The binder covered a largely helical surface on a RinA family phage transcriptional regulator from Limosilactobacillus. Hydrophobic side chains near the target's N-terminus lay among acidic and basic residues, with a loop near the C-terminus completing the site. All structures and binding effects described here were computed, and none was measured.

The target sequence: MRKEVKSLVIVILKDYPSIDKKLKSRKFELMHPLHKRDENVGGGRAINRPWTYYDDMLITIDQDRYMHRLKREKEAIDLALQDAGDCTQKIIKECYFNPNHKTIKNLVATGDIWCSTTKAYKLRDQFIVDVAKKLDLDVF

The starting binder, a nanobody: QVQLVESGGGLVQPRGSLRLSCAASGFISGIYAISWYRQAPGKEREMVSTIYFIGSETNYSDSVKGRFTISRDNAKNTVYLHMNSLKPEDTAVYYCNALLMGRSPWGQGTQVTVSS

A model of the two together, with the target as the first chain:
Amino acid sequence: MRKEVKSLVIVILKDYPSIDKKLKSRKFELMHPLHKRDENVGGGRAINRPWTYYDDMLITIDQDRYMHRLKREKEAIDLALQDAGDCTQKIIKECYFNPNHKTIKNLVATGDIWCSTTKAYKLRDQFIVDVAKKLDLDVF
Amino acid sequence: QVQLVESGGGLVQPRGSLRLSCAASGFISGIYAISWYRQAPGKEREMVSTIYFIGSETNYSDSVKGRFTISRDNAKNTVYLHMNSLKPEDTAVYYCNALLMGRSPWGQGTQVTVSS
């Protein structure tokens, strides 16, 4: 797997707990945009659109695409978690979702997971591949 | 949806410097990362450096660490590769690649030639 894809998925996993909050914040911004209205709106011609109107429209389209990306990230991780066994879920939750970002070695040493360190790394890496494929990233 | 245009390549003497540009257009909010790759004649394309747009990380191949720096200008939607201490072995076509969902586009490439 390409190193940049693996590193990217890890960043996405660490951001996963924040996605719902980000989606709510972006939805509010799109519903209540802080747009400057042209001073001519009250007395201007209906057929003349100011140049700022086109800029605002482009920003709104780009923000919609950003929300779509976040939704796909959340869906990909949720589906990969549903497909994963209990050990894998624990690894991902404790290593990436928990702000403390525990290590696999710590989870094995404390008995929080019941698999060997070697198997735990394989399960983690397979989950990363599964998420990357669900995001349709260029994995190889 | 995303287009990449490389520029700034050319002929340079050993131990010289050069700055490559990768200008991105289109659906730029979908870009996760931009990578520079290079390909010398008869060799496979290899990763040189990556800059991530989520987070603040950069990454370098061992062959360029300490000599090359990747950076971005968000106002211009452009990624730069600052190449210092250039060697004849750095001679290649340099490509940028945008990592996003679905197809990950490549630029057309820019030639860098370090004279011996």
């Amino acid at each position: 797997m390409r190193k940049e894809v693996k590193s990217l998925v890890i960043v996405i996993l660490k951001d996963y707990p924040s996605i719902d909050k980000k989606l709510k914040s972006r939805k509010f911004e799109l519903m209540h945009p802080l747009h400057k209205r042209d001073e001519n709106v009250g007395g201007g011609r209906a057929i003349n659109r100011p140049w700022t109107y086109y800029d605002d429209m482009l920003i709104t389209i780009d923000q919609d695409r950003y929300m779509h990306r976040l939704k796909r990230e959340k869906e990909a991780i949720d589906l990969a978690l549903q497909d994963a066994g209990d050990c894998t879920q624990k690894i991902i939750k404790e290593c990436y979702f928990n702000p403390n970002h525990k290590t696999i070695k710590n989870l094995v040493a404390t008995g929080d997971i019941w698999c060997s360190t070697t198997k735990a790394y394989k399960l983690r890496d397979q989950f990363i591949v599964d998420v990357a494929k669900k995001l349709d990233l260029d994995v190889f | 949806q995303v287009q990449l245009v490389e520029s700034g390549g050319g002929l340079v003497q050993p131990r010289g410097s050069l700055r490559l540009s990768c200008a991105a257009s289109g659906f730029i909010s979908g870009i996760y990362a931009i990578s520079w790759y290079r390909q010398a004649p008869g060799k496979e394309r290899e990763m040189v450096s990556t800059i991530y747009f989520i987070g603040s990380e950069t990454n370098y191949s061992d062959s360029v660490k300490g000599r090359f720096t990747i950076s971005r200008d968000n106002a211009k939607n452009t990624v730069y590769l600052h190449m210092n201490s250039l060697k004849p072995e750095d001679t290649a076509v340099y490509y940028c690649n945008a990592l996003l969902m679905g197809r990950s586009p490549w630029g057309q490439g820019t030639q860098v030639t370090v004279s011996s």

Residues are numbered sequentially along each chain, without an antibody numbering scheme. At the start, the binder's CDR1 loop lay against target R65, R69 and E73, CDR2 ran along the helix bearing target E4 and L8, and CDR3 reached target L135 and D136. Each candidate was made by substitution in the running best and compared with it.

The first candidate changed I to R at position 54, in CDR2, and was predicted to bind more tightly. Isoleucine had rested against target L8, V11 and I12. Arginine kept L8 and I12 and added salt bridges to target D15 and E73. Its long stem probably preserved some hydrophobic contact while carrying a positive tip to the two acids. This became the running best.

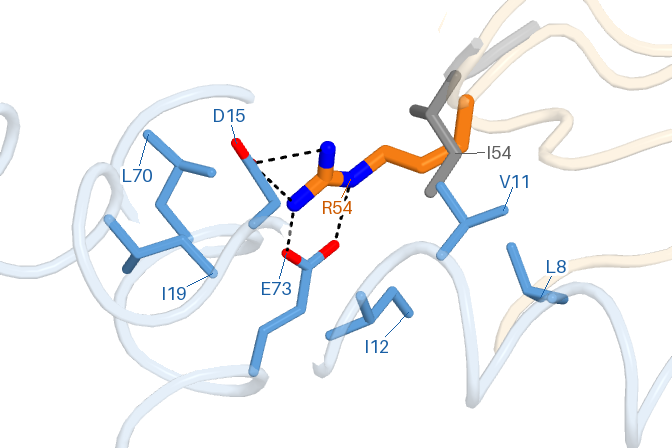
I to R at position 54 near target D15 and E73, with the old side chain gray, the new one orange and target residues blue. Throughout, dashed lines are the polar contacts of just the one model drawn; only those that persist from model to model count as bonds in the text.

Changing L to F at position 100, in CDR3, brought a large predicted loss. Both side chains only grazed target D136 and L137, so the contacts did not explain the result.

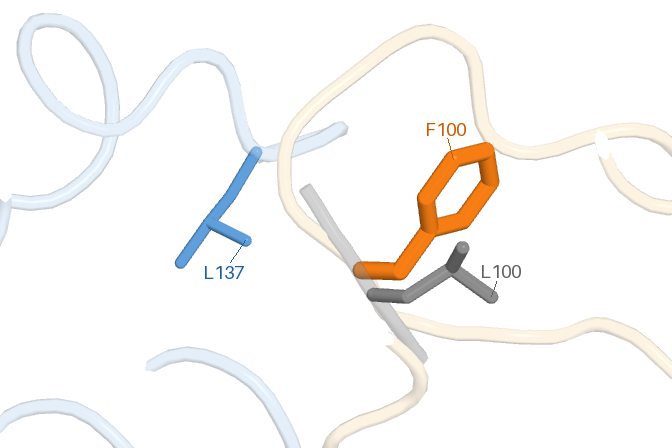
L to F at position 100 beside target L137.

With Y to L at position 32, in CDR1, the nanobody was predicted to bind more weakly. Tyrosine had touched target L8, I12, R69, E73 and L137 and hydrogen bonded to E73. Leucine retained only L8 and R69. Elsewhere, binder R54 gained target V11, and binder L99 lost target E4. A shorter, branched side chain may have fitted this broad site poorly.

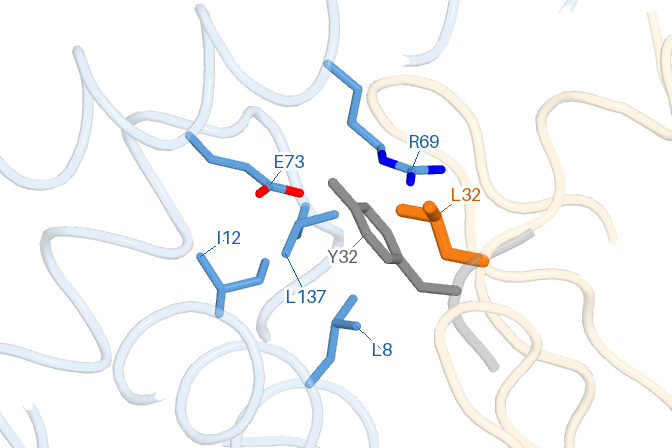
Y to L at position 32 among target L8, I12, R69, E73 and L137.

The substitution of Y to V at position 32 gave a large predicted loss. No reliable bound arrangement emerged to compare with tyrosine's contacts. Valine is shorter than leucine and branches closer to the backbone, which may have made it a poorer fit still.

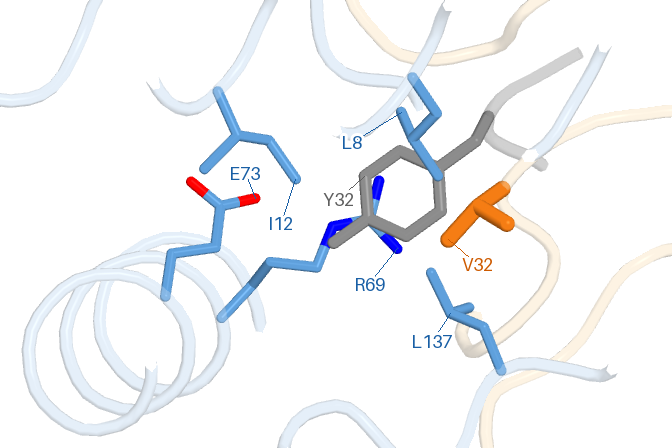
Y to V at position 32 with target L8, R69 and E73.

Another candidate paired S to G at position 29 with L to M at position 99, and predicted binding weakened. In CDR1, glycine kept the backbone hydrogen bond to target R69. In CDR3, methionine kept target E4, V5 and L8 but lost L137. Binder Y37 and R54 also stopped packing against target E4 and L8, respectively. Either substitution could have added costly flexibility.

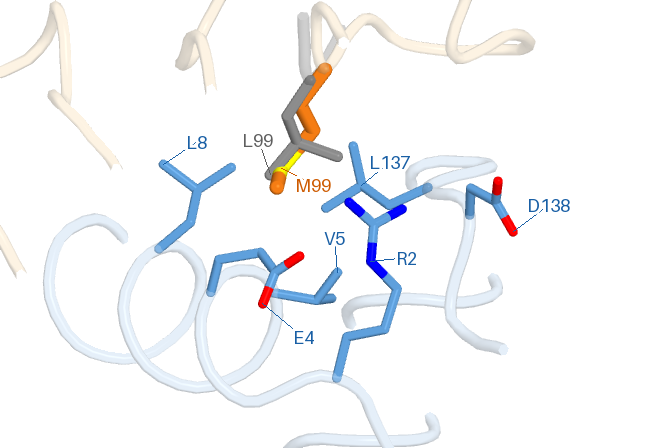
L to M at position 99 near target E4, V5, L8 and L137.

Combining Y to L at position 32 with G to K at position 102 led to much weaker predicted binding. Binder G102, in CDR3, had shared a backbone hydrogen bond with target D136, but the new complex was too uncertain to interpret. Since leucine alone had cost less, lysine probably added to the damage, perhaps by disturbing a loop shape suited to glycine.

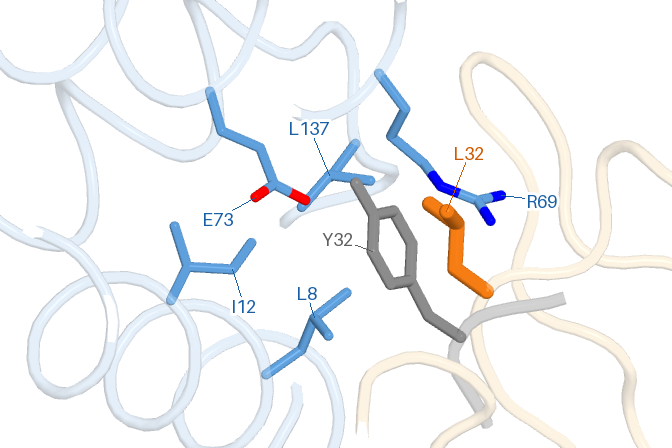
Y to L at position 32 with target L8, I12 and E73.

Next came T to R at position 50 and R to H at position 54, both in CDR2, for a large predicted loss. Threonine had touched target E4, and arginine had bridged target D15 and E73. The candidate could not be placed with confidence. Crowding at 50 and a shorter, mostly neutral side chain at 54 were both plausible causes.

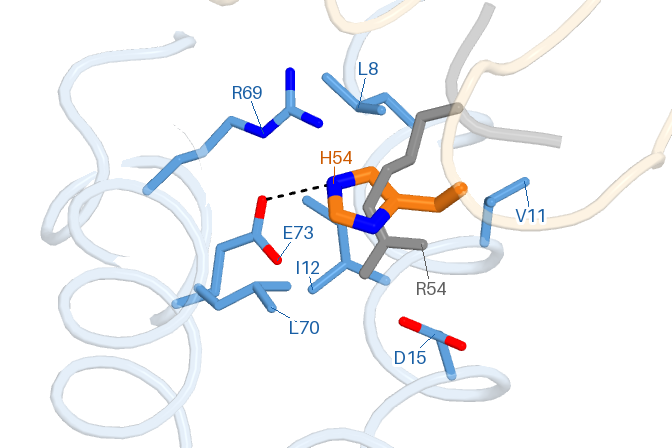
R to H at position 54 near target D15 and E73.

A candidate with I to L at position 31 and R to T at position 54 was predicted to bind much more weakly. The CDR1 residue at 31 stayed peripheral, brushing target R69 and now W51. Threonine lost both salt bridges and scarcely reached target V11 and R69. Binder S29 and S104 gained contacts with target R65 and R2, while binder Y52 and L99 lost theirs with target S7 and E4. The missing charge pairs probably contributed, though neither substitution was tested alone.

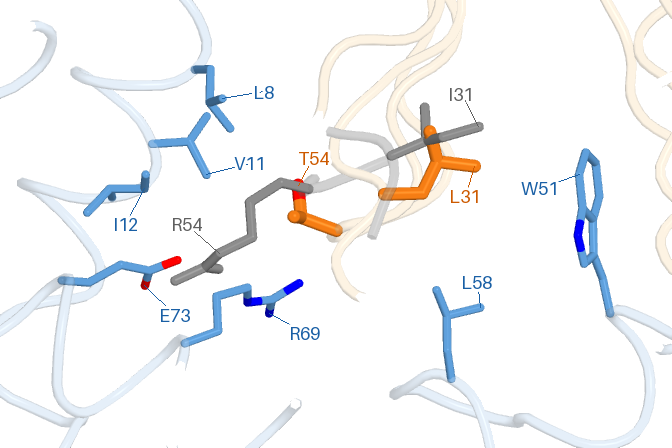
R to T at position 54 and I to L at position 31, with target V11, W51, R69 and E73.

Switching N to R at position 59, in CDR2, produced a predicted loss. Arginine turned a faint contact with target S7 into a hydrogen bond, but the binder's framework residue Y37 no longer packed against target E4. An exposed hydrogen bond competes with water and may have been worth too little to compensate.

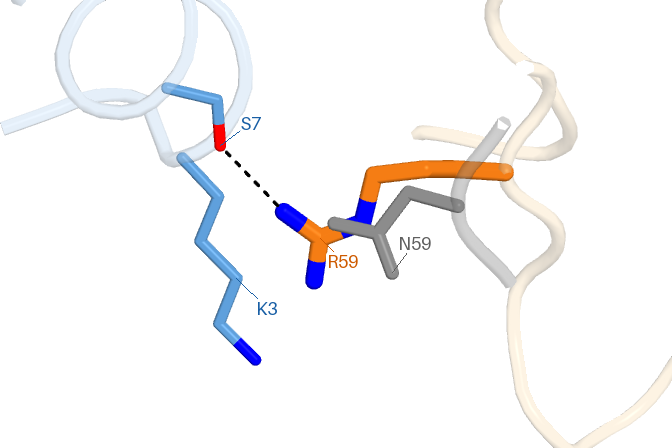
N to R at position 59 beside target K3 and S7.

Together, S to Y at position 35 and L to I at position 99 caused a large predicted loss. The small CDR1 serine had just reached target E4, while leucine had lain against target E4, V5, L8 and L137. No trustworthy placement was found for the candidate. Tyrosine may have been too bulky there, although this pairing could not establish that.

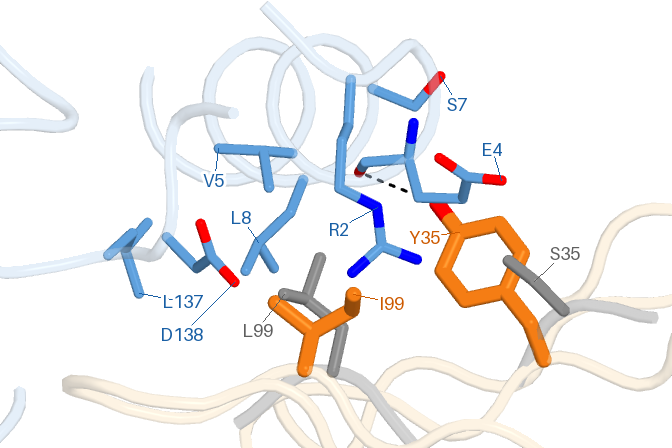
L to I at position 99 and S to Y at position 35, with target E4, V5, L8 and L137.

Changing R to G at position 54 weakened predicted binding. The salt bridges to target D15 and E73 disappeared, along with packing against target L8 and I12, and glycine made no lasting contact. As a lone substitution, it supported the idea that arginine's side chain helped hold the target.

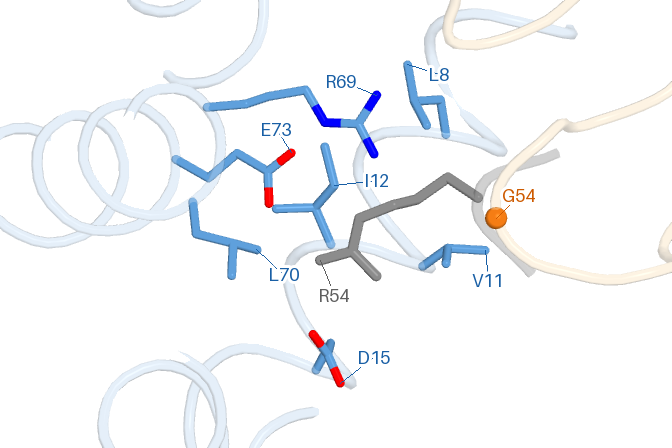
R to G at position 54 near target L8, I12, D15 and E73.

On its own, T to R at position 50 was predicted to weaken binding greatly. Threonine had sat against target E4, and with arginine no dependable complex emerged. A nearby acid might seem to invite a positive charge, but there was probably too little room for so long a side chain.

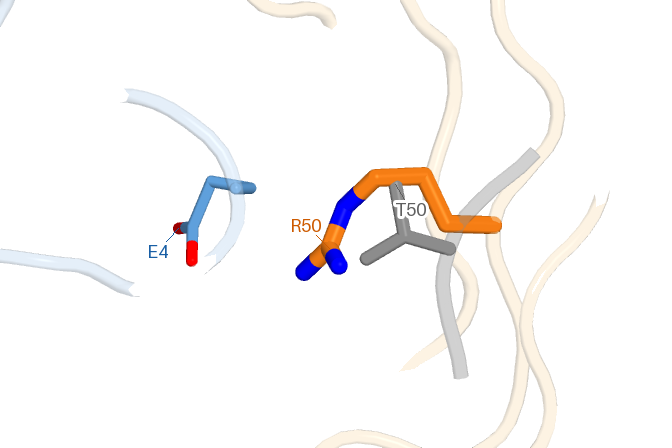
T to R at position 50 beside target E4.

The candidate carrying R to Y at position 54 was predicted to bind more weakly. The ring leaned on target L8 and V11 but replaced neither salt bridge, and binder Y52 lost contact with target L8. Packing alone appeared to be worth less here than pairing with the acids.

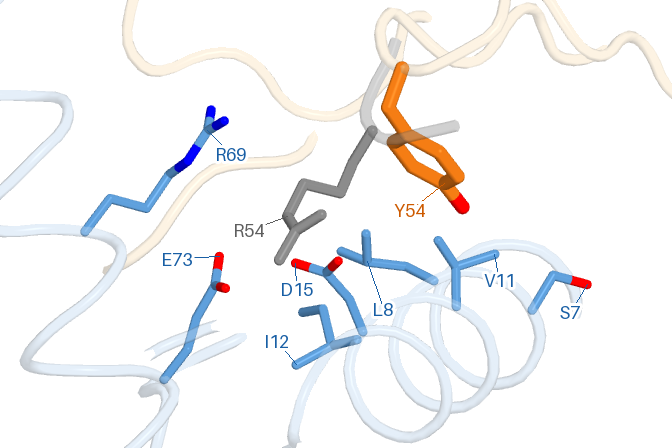
R to Y at position 54 among target L8, V11, D15 and E73.

Pairing G to Y at position 30 with R to N at position 54 resulted in a large predicted loss. In CDR1, glycine had hardly met target R69, whereas tyrosine packed against target R65. Asparagine gave up the salt bridges and only skimmed target V11. That fitted the earlier results at 54, though tyrosine's share remained unknown.

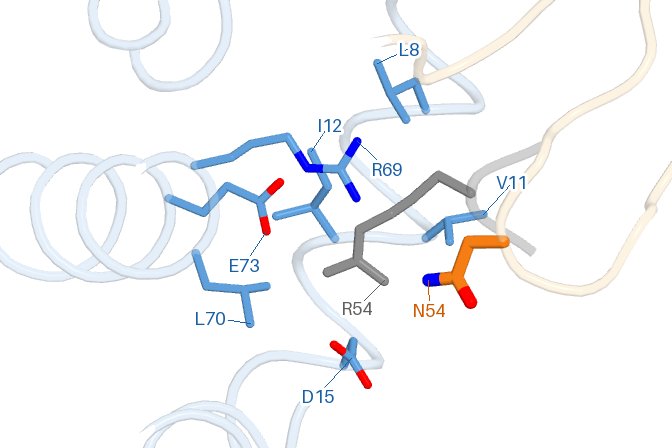
R to N at position 54 near target V11, D15 and E73.

Pairing G to D at position 30 with Y to I at position 52 resulted in a predicted gain. Aspartate formed a salt bridge with target R65, which glycine could not offer. In CDR2, isoleucine kept target S7 and L8 but gave up tyrosine's packing and hydrogen bond with target E4. Binder M47 gained contact with target K3, binder N59 hydrogen bonded to target S7, and binder R54 traded target L8 for V11. The new charge pair was a plausible benefit, but the two effects could not be separated. Both substitutions entered the running best.

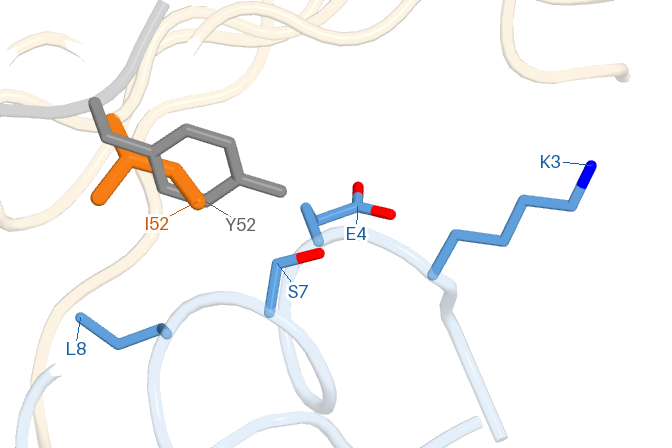
Y to I at position 52 with target K3, E4, S7 and L8.

On that background, T to V at position 50 with R to G at position 54 made predicted binding much weaker. Valine, similar in size to threonine, still touched target E4. Glycine lost target V11 and the bridges to D15 and E73, and binder N59 lost its bond to target S7. Removing arginine had been costly before, and removing threonine's hydroxyl may have added to it.

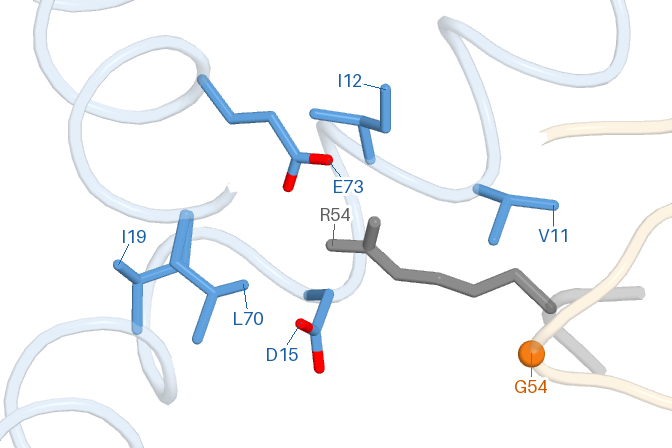
R to G at position 54 near target V11, D15 and E73.

Substituting Y to M at position 32 left predicted binding about the same, and the running best kept tyrosine. Methionine touched only target L8 and R69, with no hydrogen bond to target E73. Leucine had made those same contacts and fared worse, so contacts alone did not explain the difference. Methionine's flexible, unbranched chain or the altered background may have helped.

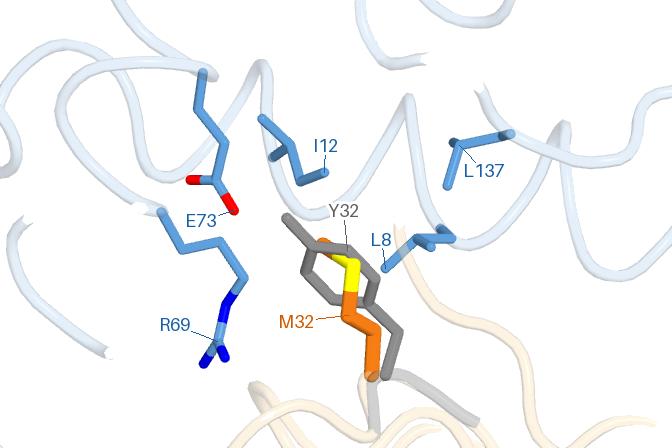
Y to M at position 32 among target L8, R69 and E73.

A candidate with G to N at position 55 and L to I at position 99 was predicted to bind more tightly. In CDR2, asparagine met target V11 where glycine had made no stable contact. Isoleucine kept target E4 but gave up V5, L8 and L137. Binder I52 and R54 gained packing against target V11 and D15, while binder S35, M47 and N59 lost contacts with target E4, K3 and S7, respectively. A closer fit around V11 may have outweighed those losses, though neither substitution was isolated. Both were kept, and isoleucine's presence here pointed toward tyrosine at 35 as the earlier problem.

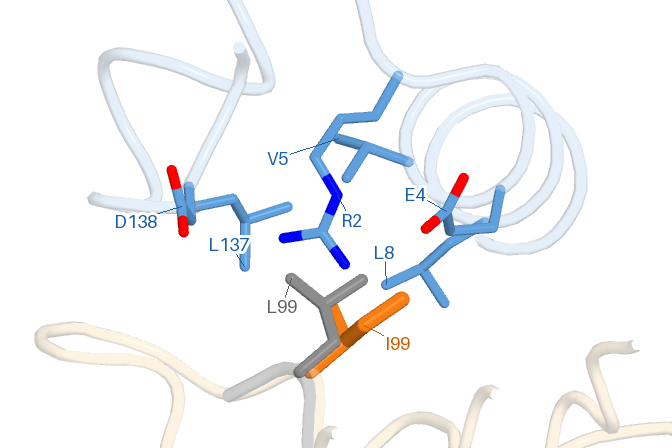
L to I at position 99 near target E4, V5, L8 and L137.

That candidate was the overall best. With binder residues D30, I52, R54, N55 and I99, it was predicted to bind far more tightly than the starting nanobody, and its interface was modelled with confidence.

The final sequence: QVQLVESGGGLVQPRGSLRLSCAASGFISDIYAISWYRQAPGKEREMVSTIIFRNSETNYSDSVKGRFTISRDNAKNTVYLHMNSLKPEDTAVYYCNAILMGRSPWGQGTQVTVSS

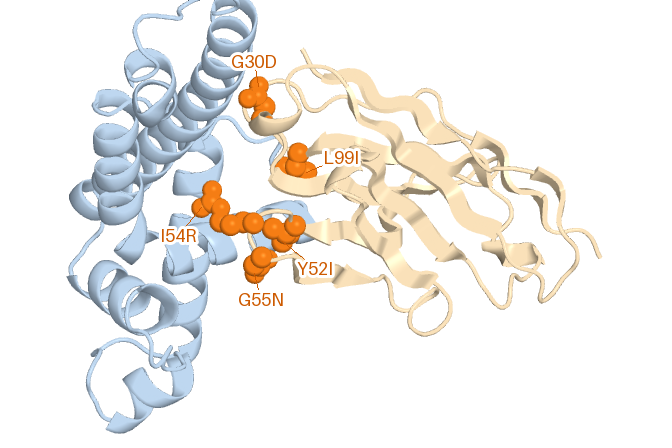
The whole final complex, with the target pale blue, the binder pale orange and side chains that differ from the start as orange spheres.

For this target, the predictions favored a binder that covered the hydrophobic patch at target L8, V11 and I12 while matching the charges around it. The clearest preference was for arginine at binder position 54, reaching target D15 and E73. Position 32 suited tyrosine, with methionine tolerated. An acid at 30 facing target R65 was favored together with isoleucine at 52, as was asparagine at 55 together with isoleucine at 99. Among the retained supports, binder F27 lay against target R65, binder Y37 and T50 met target E4, binder N97 bonded to target R2, and binder M101 and G102 held target L135 and D136.

The predictions argued against replacing arginine at 54, and against leucine or valine at 32, arginine at 50 or 59, and phenylalanine at 100. On weaker evidence from paired substitutions, they also favored keeping binder positions 35 and 102 small.